Designing a minibinder against a Streptomyces SUKH-3 domain

The target is a SUKH-3 domain-containing protein from Streptomyces, possibly just one domain of it, and the binder is a helical miniprotein of 65 residues.

Target sequence: MRPRKTPGDIEMWLRENGWSPERNVEKDAEDAIARREEDLRRQGYPMRAPAVVHDFLRSYGLLELSYPGAPELALCLNPEIGYTSDGEEIAELAGNLGTSLFPVGFETEEGGVIVMDESGRVFYIHHTGFYFMGQSFYEALISRLSGDLLQDAEDFYV

Starting binder: SLKEELKQIIELYKEITRTSIQFIIKGMSEEDAVKKLEEKFKDNEYAKFIDIEHVVRETYKHMRF

Backbone model:
């Protein structure tokens, strides 16, 4: 069983991949959000990114977090990465949760789309189902790097 | 055993898909990805059960970037 990661381990990982407390990619993040909103509208599932997603991606957007020990694998914090037909699944999950959702990333090991809700909770859309990753971004990263089995999103449905 | 052979085929399929996703995110062309993955797995004994080109091209078709 892998040792559990700490918030300090997560911050180190972020910094090793280009993050700093001063990081601000607002223009690029807003452009990416707008393109993804248009893409989802064209898929037939219009969605607007909630304020928490804008705030999150301003600092963390467009980072590629290479996995320790497997640098070819990454958690990509780019809202534009996903599938050409993923709007239906995102809308279904949002409806089940009773909240707005928006894509914030893509995980390359399992090919899942990472979404964030209005309160900053993080969920994972995978071909096997919908999963909860964490109550916050840091919690989600701790869980992922610690190798946790993800809880089914169904436990959070309204 | 047949069960073990099926596991190996499934694992190869997953590896091809995962590597294709990595190539997409790094901006590799679909044609280069097909060539690279066919070369990578040319000597894998289970590759005969998988249309590698098809898997790569389907991955490129369904991914958004």
């Amino acid at each position: 069983m892998r040792p559990r990661k700490t918030p300090g381990d997560i911050e180190m990982w972020l910094r090793e991949n280009g993050w700093s407390p001063e990081r601000n990619v607002e223009k690029d993040a807003e452009d990416a959000i707008a393109r993804r909103e248009e893409d989802l509208r064209r898929q037939g599932y219009p969605m607007r990114a909630p304020a928490v997603v804008h705030d999150f991606l301003r600092s963390y957007g467009l980072l590629e977090l290479s996995y320790p020990g497997a640098p070819e694998l990454a958690l990509c914090l780019n809202p534009e990465i996903g599938y050409t037909s993923d709007g239906e699944e995102i809308a279904e999950l949002a409806g089940n949760l009773g909240t707005s959702l928006f894509p914030v990333g893509f995980e390359t090991e399992e090919g899942g789309v990472i979404v964030m809700d209005e309160s900053g909770r993080v969920f994972y859309i995978h071909h096997t189902g919908f999963y909860f990753m964490g109550q916050s971004f840091y919690e989600a990263l701790i869980s992922r790097l610690s190798g946790d089995l993800l809880q089914d999103a169904e436990d959070f449905y309204v | 055993s047949l069960k073990e052979e099926l596991k190996q085929i499934i694992e190869l399929y997953k590896e091809i898909t995962r590597t294709s996703i990595q190539f997409i995110i790094k901006g590799m062309s679909e044609e280069d990805a097909v060539k690279k993955l066919e070369e990578k797995f040319k000597d894998n004994e289970y590759a005969k059960f998988i249309d590698i080109e098809h898997v790569v091209r389907e991955t490129y078709k369904h991914m958004r970037f």

The site on the target spans helix residues R36, D39 and Q43, strand residues E64, C76 and F106, and loop residues E72, L73, E80 through T84, T108 and E109. It mixes hydrophobic side chains with many acidic ones. The binder meets it with its first helix and with the end of its third helix and the tail beyond.

Every structure and outcome here comes from computer prediction, with nothing measured in the lab. Each round edits the baseline, meaning the best design so far, and is compared with it.

Round 1. Problem: What does R18K/R64Y do? Binder R18, in helix 1, rests against target L73 and E109. Binder R64, in the tail, forms salt bridges with target D39 and E80, hydrogen bonds to the backbone of E80 and G82, and lies against Y83 and the like-charged R36. Solution: Predicted binding is far weaker, and the baseline stays. The model cannot place this binder with confidence. The shorter reach of lysine or the bulk of tyrosine could be responsible.

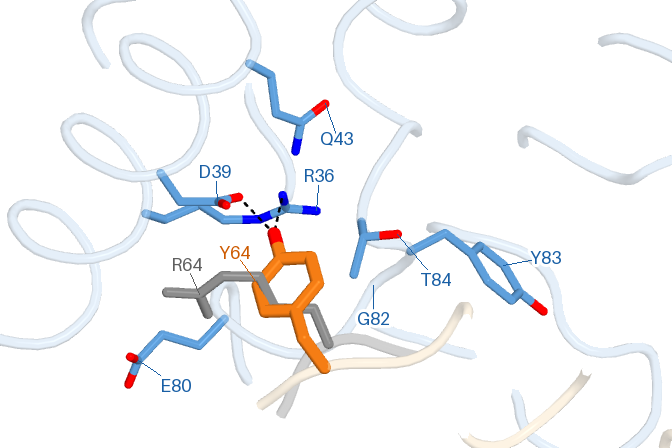
R64Y near target R36, D39, E80 and Y83, with the old side chain gray, the new one orange and target residues blue. In every panel, a dashed line is a polar contact in that particular model; only those that persist from model to model count as bonds in the text.

Round 2. Problem: How does Q22E fare, in helix 1, where the glutamine leans on target E72? Solution: The variant is less likely to bind, by the model, and is dropped. No reliable pose emerges, but glutamate keeps the shape of glutamine while adding a negative charge, so repulsion from E72 is a likely cause.

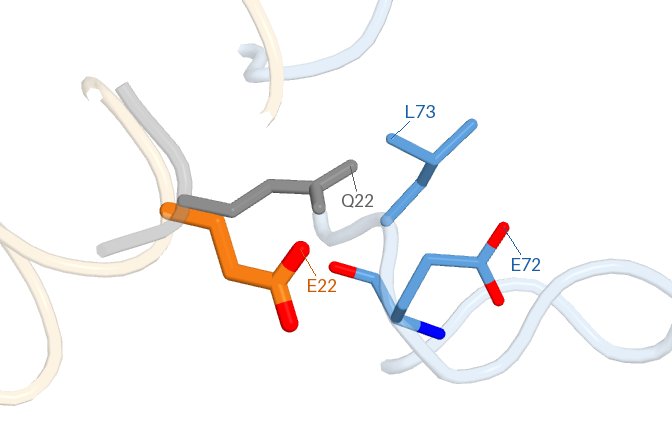
Q22E beside target E72 and L73.

Round 3. Problem: What about Q22I/R64I, which replaces both the glutamine against target E72 and the arginine bridging target D39 and E80? Solution: This is a better predicted binder and becomes the baseline. Binder I22 only grazes target E72, L73 and T108. Binder I64 gives up the salt bridges but keeps the backbone hydrogen bond to target G82 and nestles against R36, G82, Y83 and T84. Helix 1 loses contacts with target T108 and C76. Removing a positive charge beside target R36 may help, though this round cannot separate the edits.

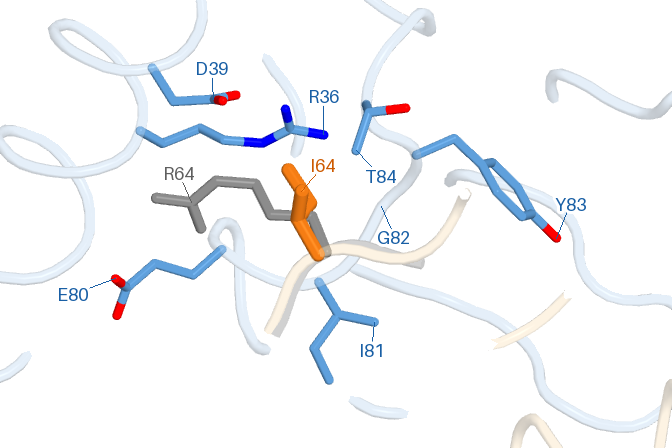
R64I among target R36, D39, E80, G82, Y83 and T84.

Round 4. Problem: Does D51S/H62R change anything? Binder D51 sits in a loop with no lasting target contact, while H62, in helix 3, makes a backbone hydrogen bond with target T84. Solution: Predicted binding is stronger, and both edits carry forward. Binder S51 also stays clear of the target. Binder R62 lies against target Y83 and adds further hydrogen bonding from its backbone to T84, while binder I25 regains target C76. A better seated helix end is plausible, but neither edit can take sole credit.

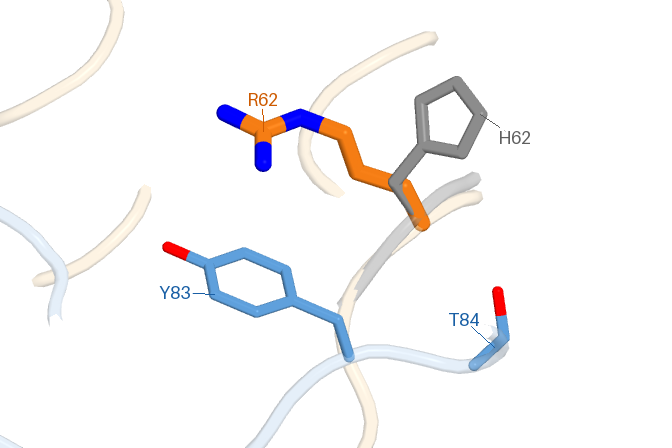
H62R next to target Y83 and T84.

Round 5. Problem: What follows from R18H/I25K, both in helix 1? Binder R18 touches target L73 and hydrogen bonds to the backbone of E109, and binder I25 sits on target C76, I81 and F106. Solution: The model finds this pair much less likely to bind, so it is discarded. There is no trustworthy pose. Lysine would put a charge on a hydrophobic patch, and histidine may be too short to reach target E109.

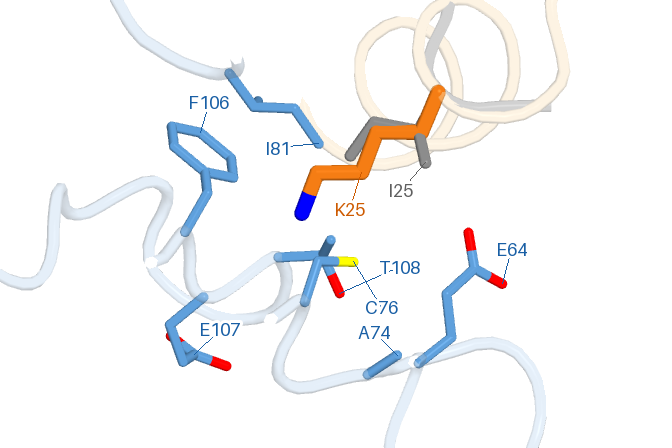
I25K laid onto the earlier design's pose, near target C76, I81 and F106.

Round 6. Problem: What is the effect of F65N, at the binder's last residue, where phenylalanine just brushes target E80 and I81? Solution: The design is more likely to bind, by the model, and is the new baseline. N65 makes no steady contact itself, but binder M63 now reaches target G82 and binder I64 reaches target D39. Shedding a bulky, little-used ring may let the tail settle closer.

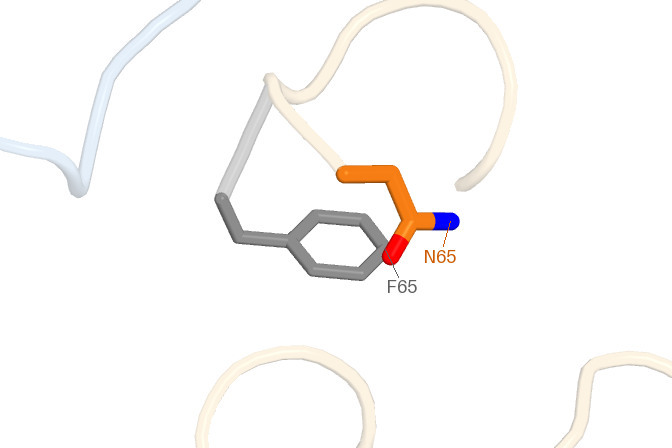
F65N, with the old binder laid onto the new pose and no target residue near enough to draw.

Round 7. Problem: How does the site respond to I25W/M63Y? Binder I25 covers target C76, I81 and F106, and binder M63, in the tail, lies on target G82, Y83 and F106. Solution: The result is a far poorer predicted binder and is not kept. The model settles on no dependable pose. Both positions meet at target F106, where large rings may not fit, although either edit alone could be the cause.

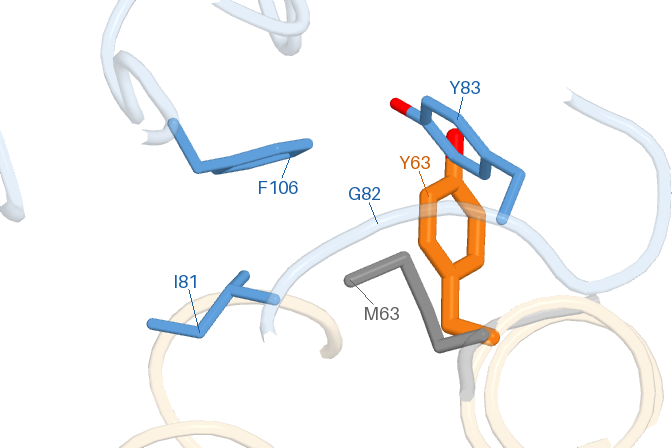
M63Y laid onto the earlier design's pose, by target I81, G82, Y83 and F106.

Round 8. Problem: What comes of R62Q/I64R? Binder R62 contacts target Y83 and T84, and binder I64 fits against target R36, D39, G82, Y83 and T84. Solution: Predicted binding is much weaker, and the baseline holds. Binder Q62 loses target Y83 and part of the hydrogen bonding to T84. Binder R64 restores the salt bridges to target D39 and E80, but crowds the positive R36 and leaves T84. Binder M63 also slips off target G82, suggesting that this whole end sits less snugly.

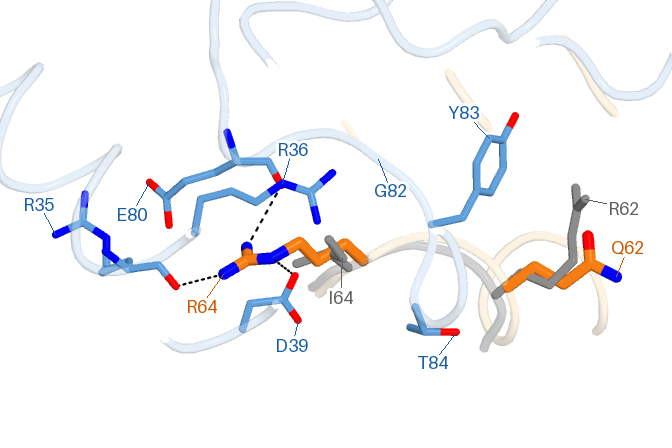
I64R and R62Q with target R36, D39, E80, Y83 and T84.

Round 9. Problem: And T19G/I64R? Binder T19, in helix 1, has no regular target partner, while I64 sits between target R36, D39 and the G82 to T84 stretch. Solution: This variant is less likely to bind in the model and is set aside. G19 makes no steady contact, and R64 again pairs with target D39 and E80 close to R36. Binder I22 gains target E72, but binder R18 and M63 stop packing against target E109 and G82, respectively. Glycine may also loosen the helix.

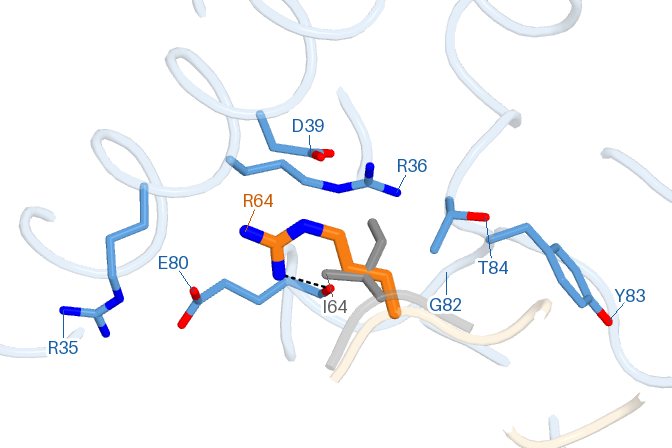
I64R, from T19G/I64R, near target R36, D39, E80 and G82.

Round 10. Problem: What does I64R do alone, replacing the isoleucine against target R36, D39, G82, Y83 and T84? Solution: It makes a poorer predicted binder, so I64 stays. The salt bridges to target D39 and E80 form, yet apparently do not repay the repulsion from R36 and the lost contact with T84. This isolates a preference for isoleucine over arginine. The larger drop in round 8 suggests that R62Q carries a cost too.

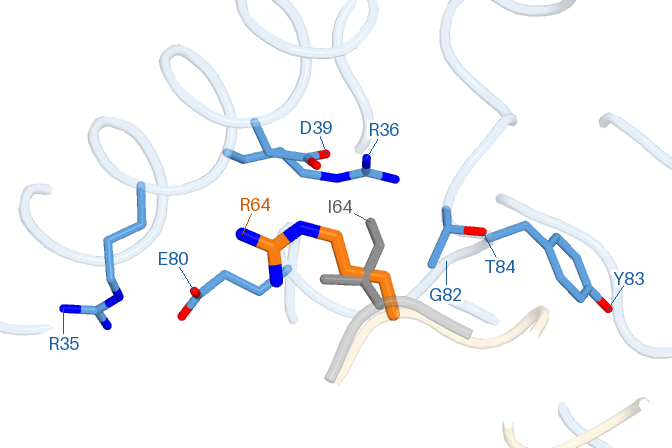
I64R alone, facing target R36, D39, E80 and T84.

Round 11. Problem: What happens with R62S, given that the arginine lies on target Y83 and its backbone bonds to T84? Solution: Predicted binding is about the same, and the baseline keeps R62. Serine loses target Y83 but retains all the hydrogen bonding to T84. The backbone therefore seems to matter more here than the long, charged side chain.

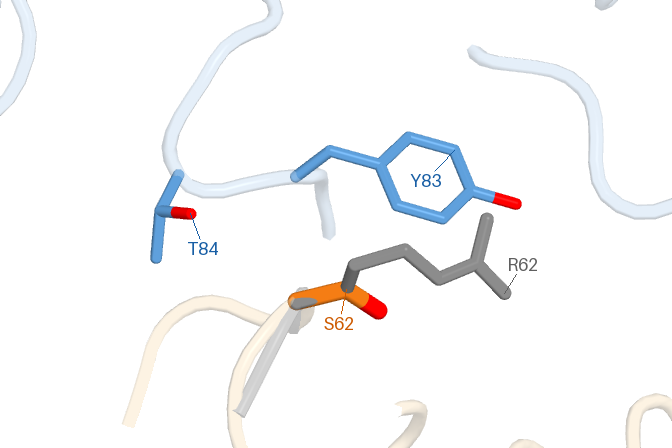
R62S beside target Y83 and T84.

Round 12. Problem: Where does R18S/I64V lead? Binder R18 contacts target L73 and E109, and binder I64 spans target R36, D39 and G82 to T84. Solution: By the model, it is far less likely to bind, and neither edit is kept. Binder S18 loses target E109 and only skims L73 and T108. Binder V64 loses target R36 but keeps its other partners. The greater loss of contacts at 18 makes that edit the likelier cause, though neither is tested alone.

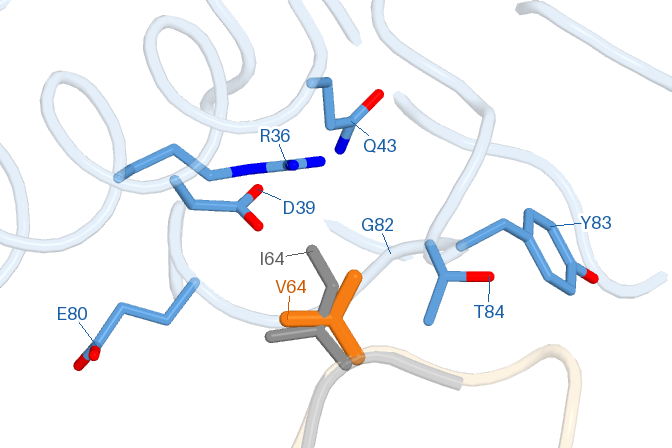
I64V among target R36, D39, G82, Y83 and T84.

Round 13. Problem: How does I21M play out, in helix 1, where isoleucine rests on target F106? Solution: Predicted binding is weaker, so I21 remains. Methionine keeps target F106 and reaches Y83, but binder M63 loses target G82 and binder I64 loses target D39. The longer side chain may nudge the tail out of place.

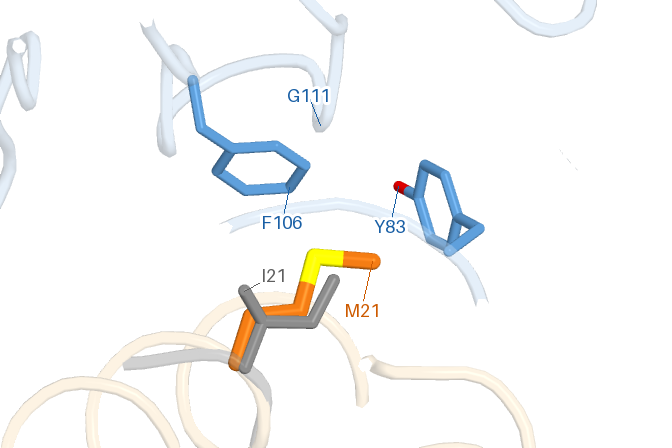
I21M near target Y83, F106 and G111.

Round 14. Problem: What about I22L/K61H? Binder I22 now rests on target T108, and binder K61, in helix 3, lightly touches target T84. Solution: The pair gives a poorer predicted binder and is dropped. Both new residues keep the same partners, while binder I25 loses target F106. Helix 1 may shift a little, but the contacts offer no clear explanation.

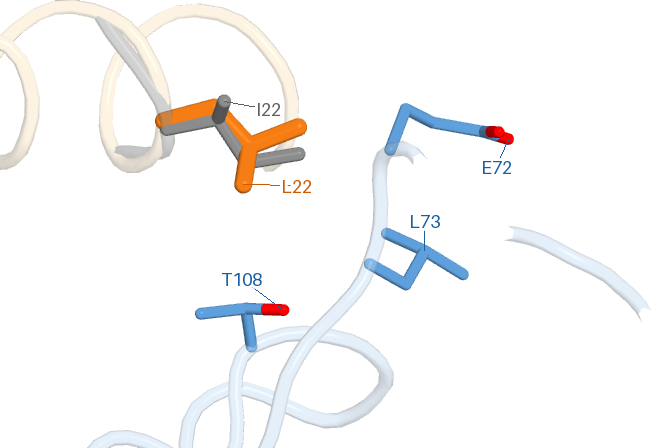
I22L by target E72, L73 and T108.

Round 15. Problem: What results from K26N/M63G? Binder K26, in helix 1, forms a salt bridge with target E64, and binder M63 lies across target G82, Y83 and F106. Solution: Binding is predicted to be far weaker, leaving the baseline in place. The model finds no convincing pose. Asparagine cannot make the salt bridge, and glycine removes a hydrophobic side chain while freeing the tail to move, so both may contribute.

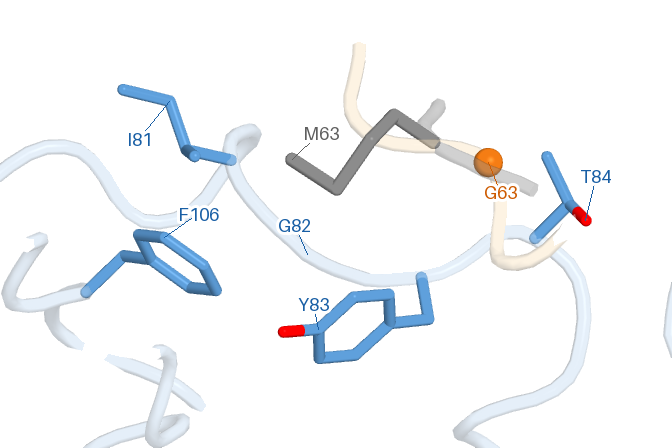
M63G with target G82, Y83 and F106.

Round 16. Problem: How does K26S/R62T compare, replacing the lysine paired with target E64 and the arginine at target Y83 and T84? Solution: The model rates it less likely to bind, and it is not adopted. Binder S26 has no steady partner. Binder T62 loses target Y83 but keeps the bonding to T84, as serine does at no clear cost in round 11. That points to the missing salt bridge, without proving it.

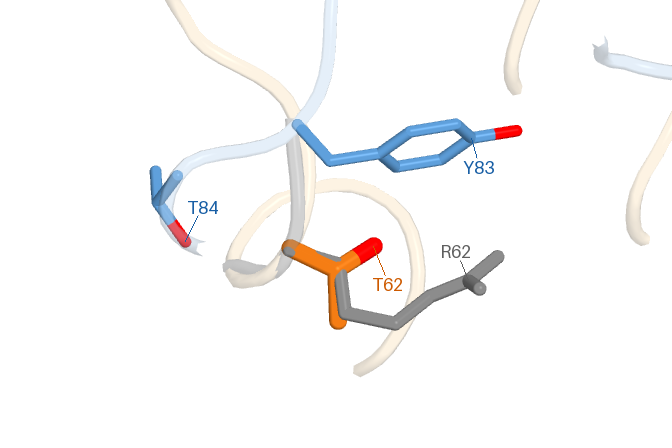
R62T next to target Y83 and T84.

Round 17. Problem: What does K36A/I64K do? Binder K36, in helix 2, makes no lasting target contact, and binder I64 touches target R36, D39 and G82 to T84. Solution: This is a much poorer predicted binder, and the baseline stands. Binder A36 stays off the target. Binder K64 gains a salt bridge with target D39 but loses R36, and binder M63 leaves target G82. A positive charge again seems ill suited to 64, though K36A could also affect the binder's fold.

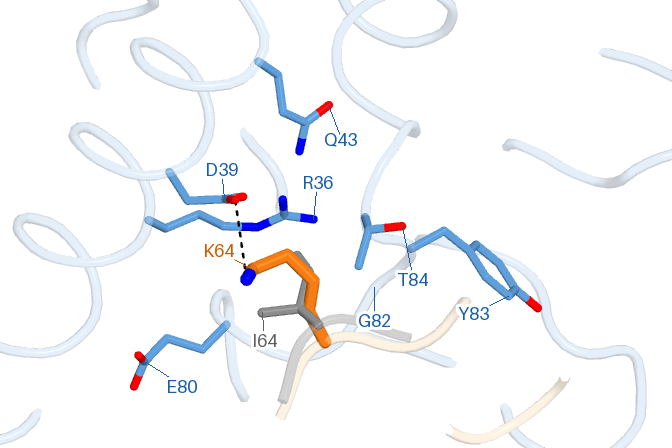
I64K among target R36, D39, E80, G82 and Y83.

The best design overall comes from round 6 and carries Q22I/D51S/H62R/R64I/F65N. Its predicted binding is far stronger than that of the start, and the model is confident in its interface.

Final binder: SLKEELKQIIELYKEITRTSIIFIIKGMSEEDAVKKLEEKFKDNEYAKFISIEHVVRETYKRMIN

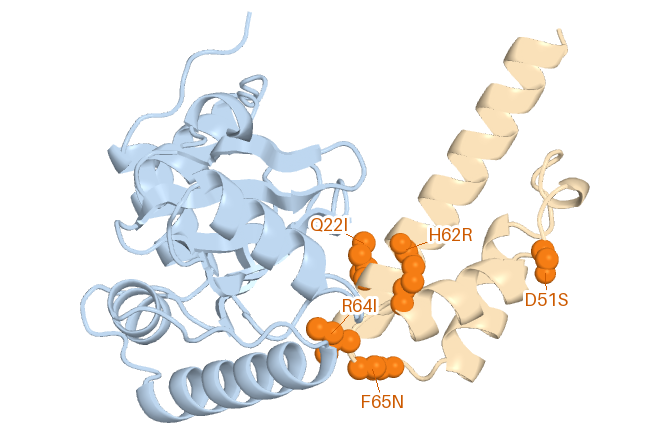
The final complex, with the target pale blue, the binder pale orange and the side chains that differ from the start as orange spheres.

So what does this target want? In helix 1, the predictions favor compact hydrophobic side chains: I21 on target F106, I25 on target C76, I81 and F106, and an uncharged I22 by target T108. Long, positive residues flank them, with R18 reaching target L73 and E109, and K26 pairing with target E64. The evidence for 18, 25 and 26, as for 63, comes only from combined edits.

At the binder's other end, the predictions favor backbone hydrogen bonds from 62 to target T84 and from 64 to target G82. Arginine or serine serves at 62. Methionine at 63 covers target Y83 and F106, isoleucine suits 64, and polar asparagine is preferred to phenylalanine at 65.

The predictions argue against glutamate at 22, methionine at 21 and a positive charge at 64, even one that makes salt bridges. More tentatively, they disfavor shorter side chains at 18 and 26, a charge at 25, large rings at 25 or 63, and glycine at 63.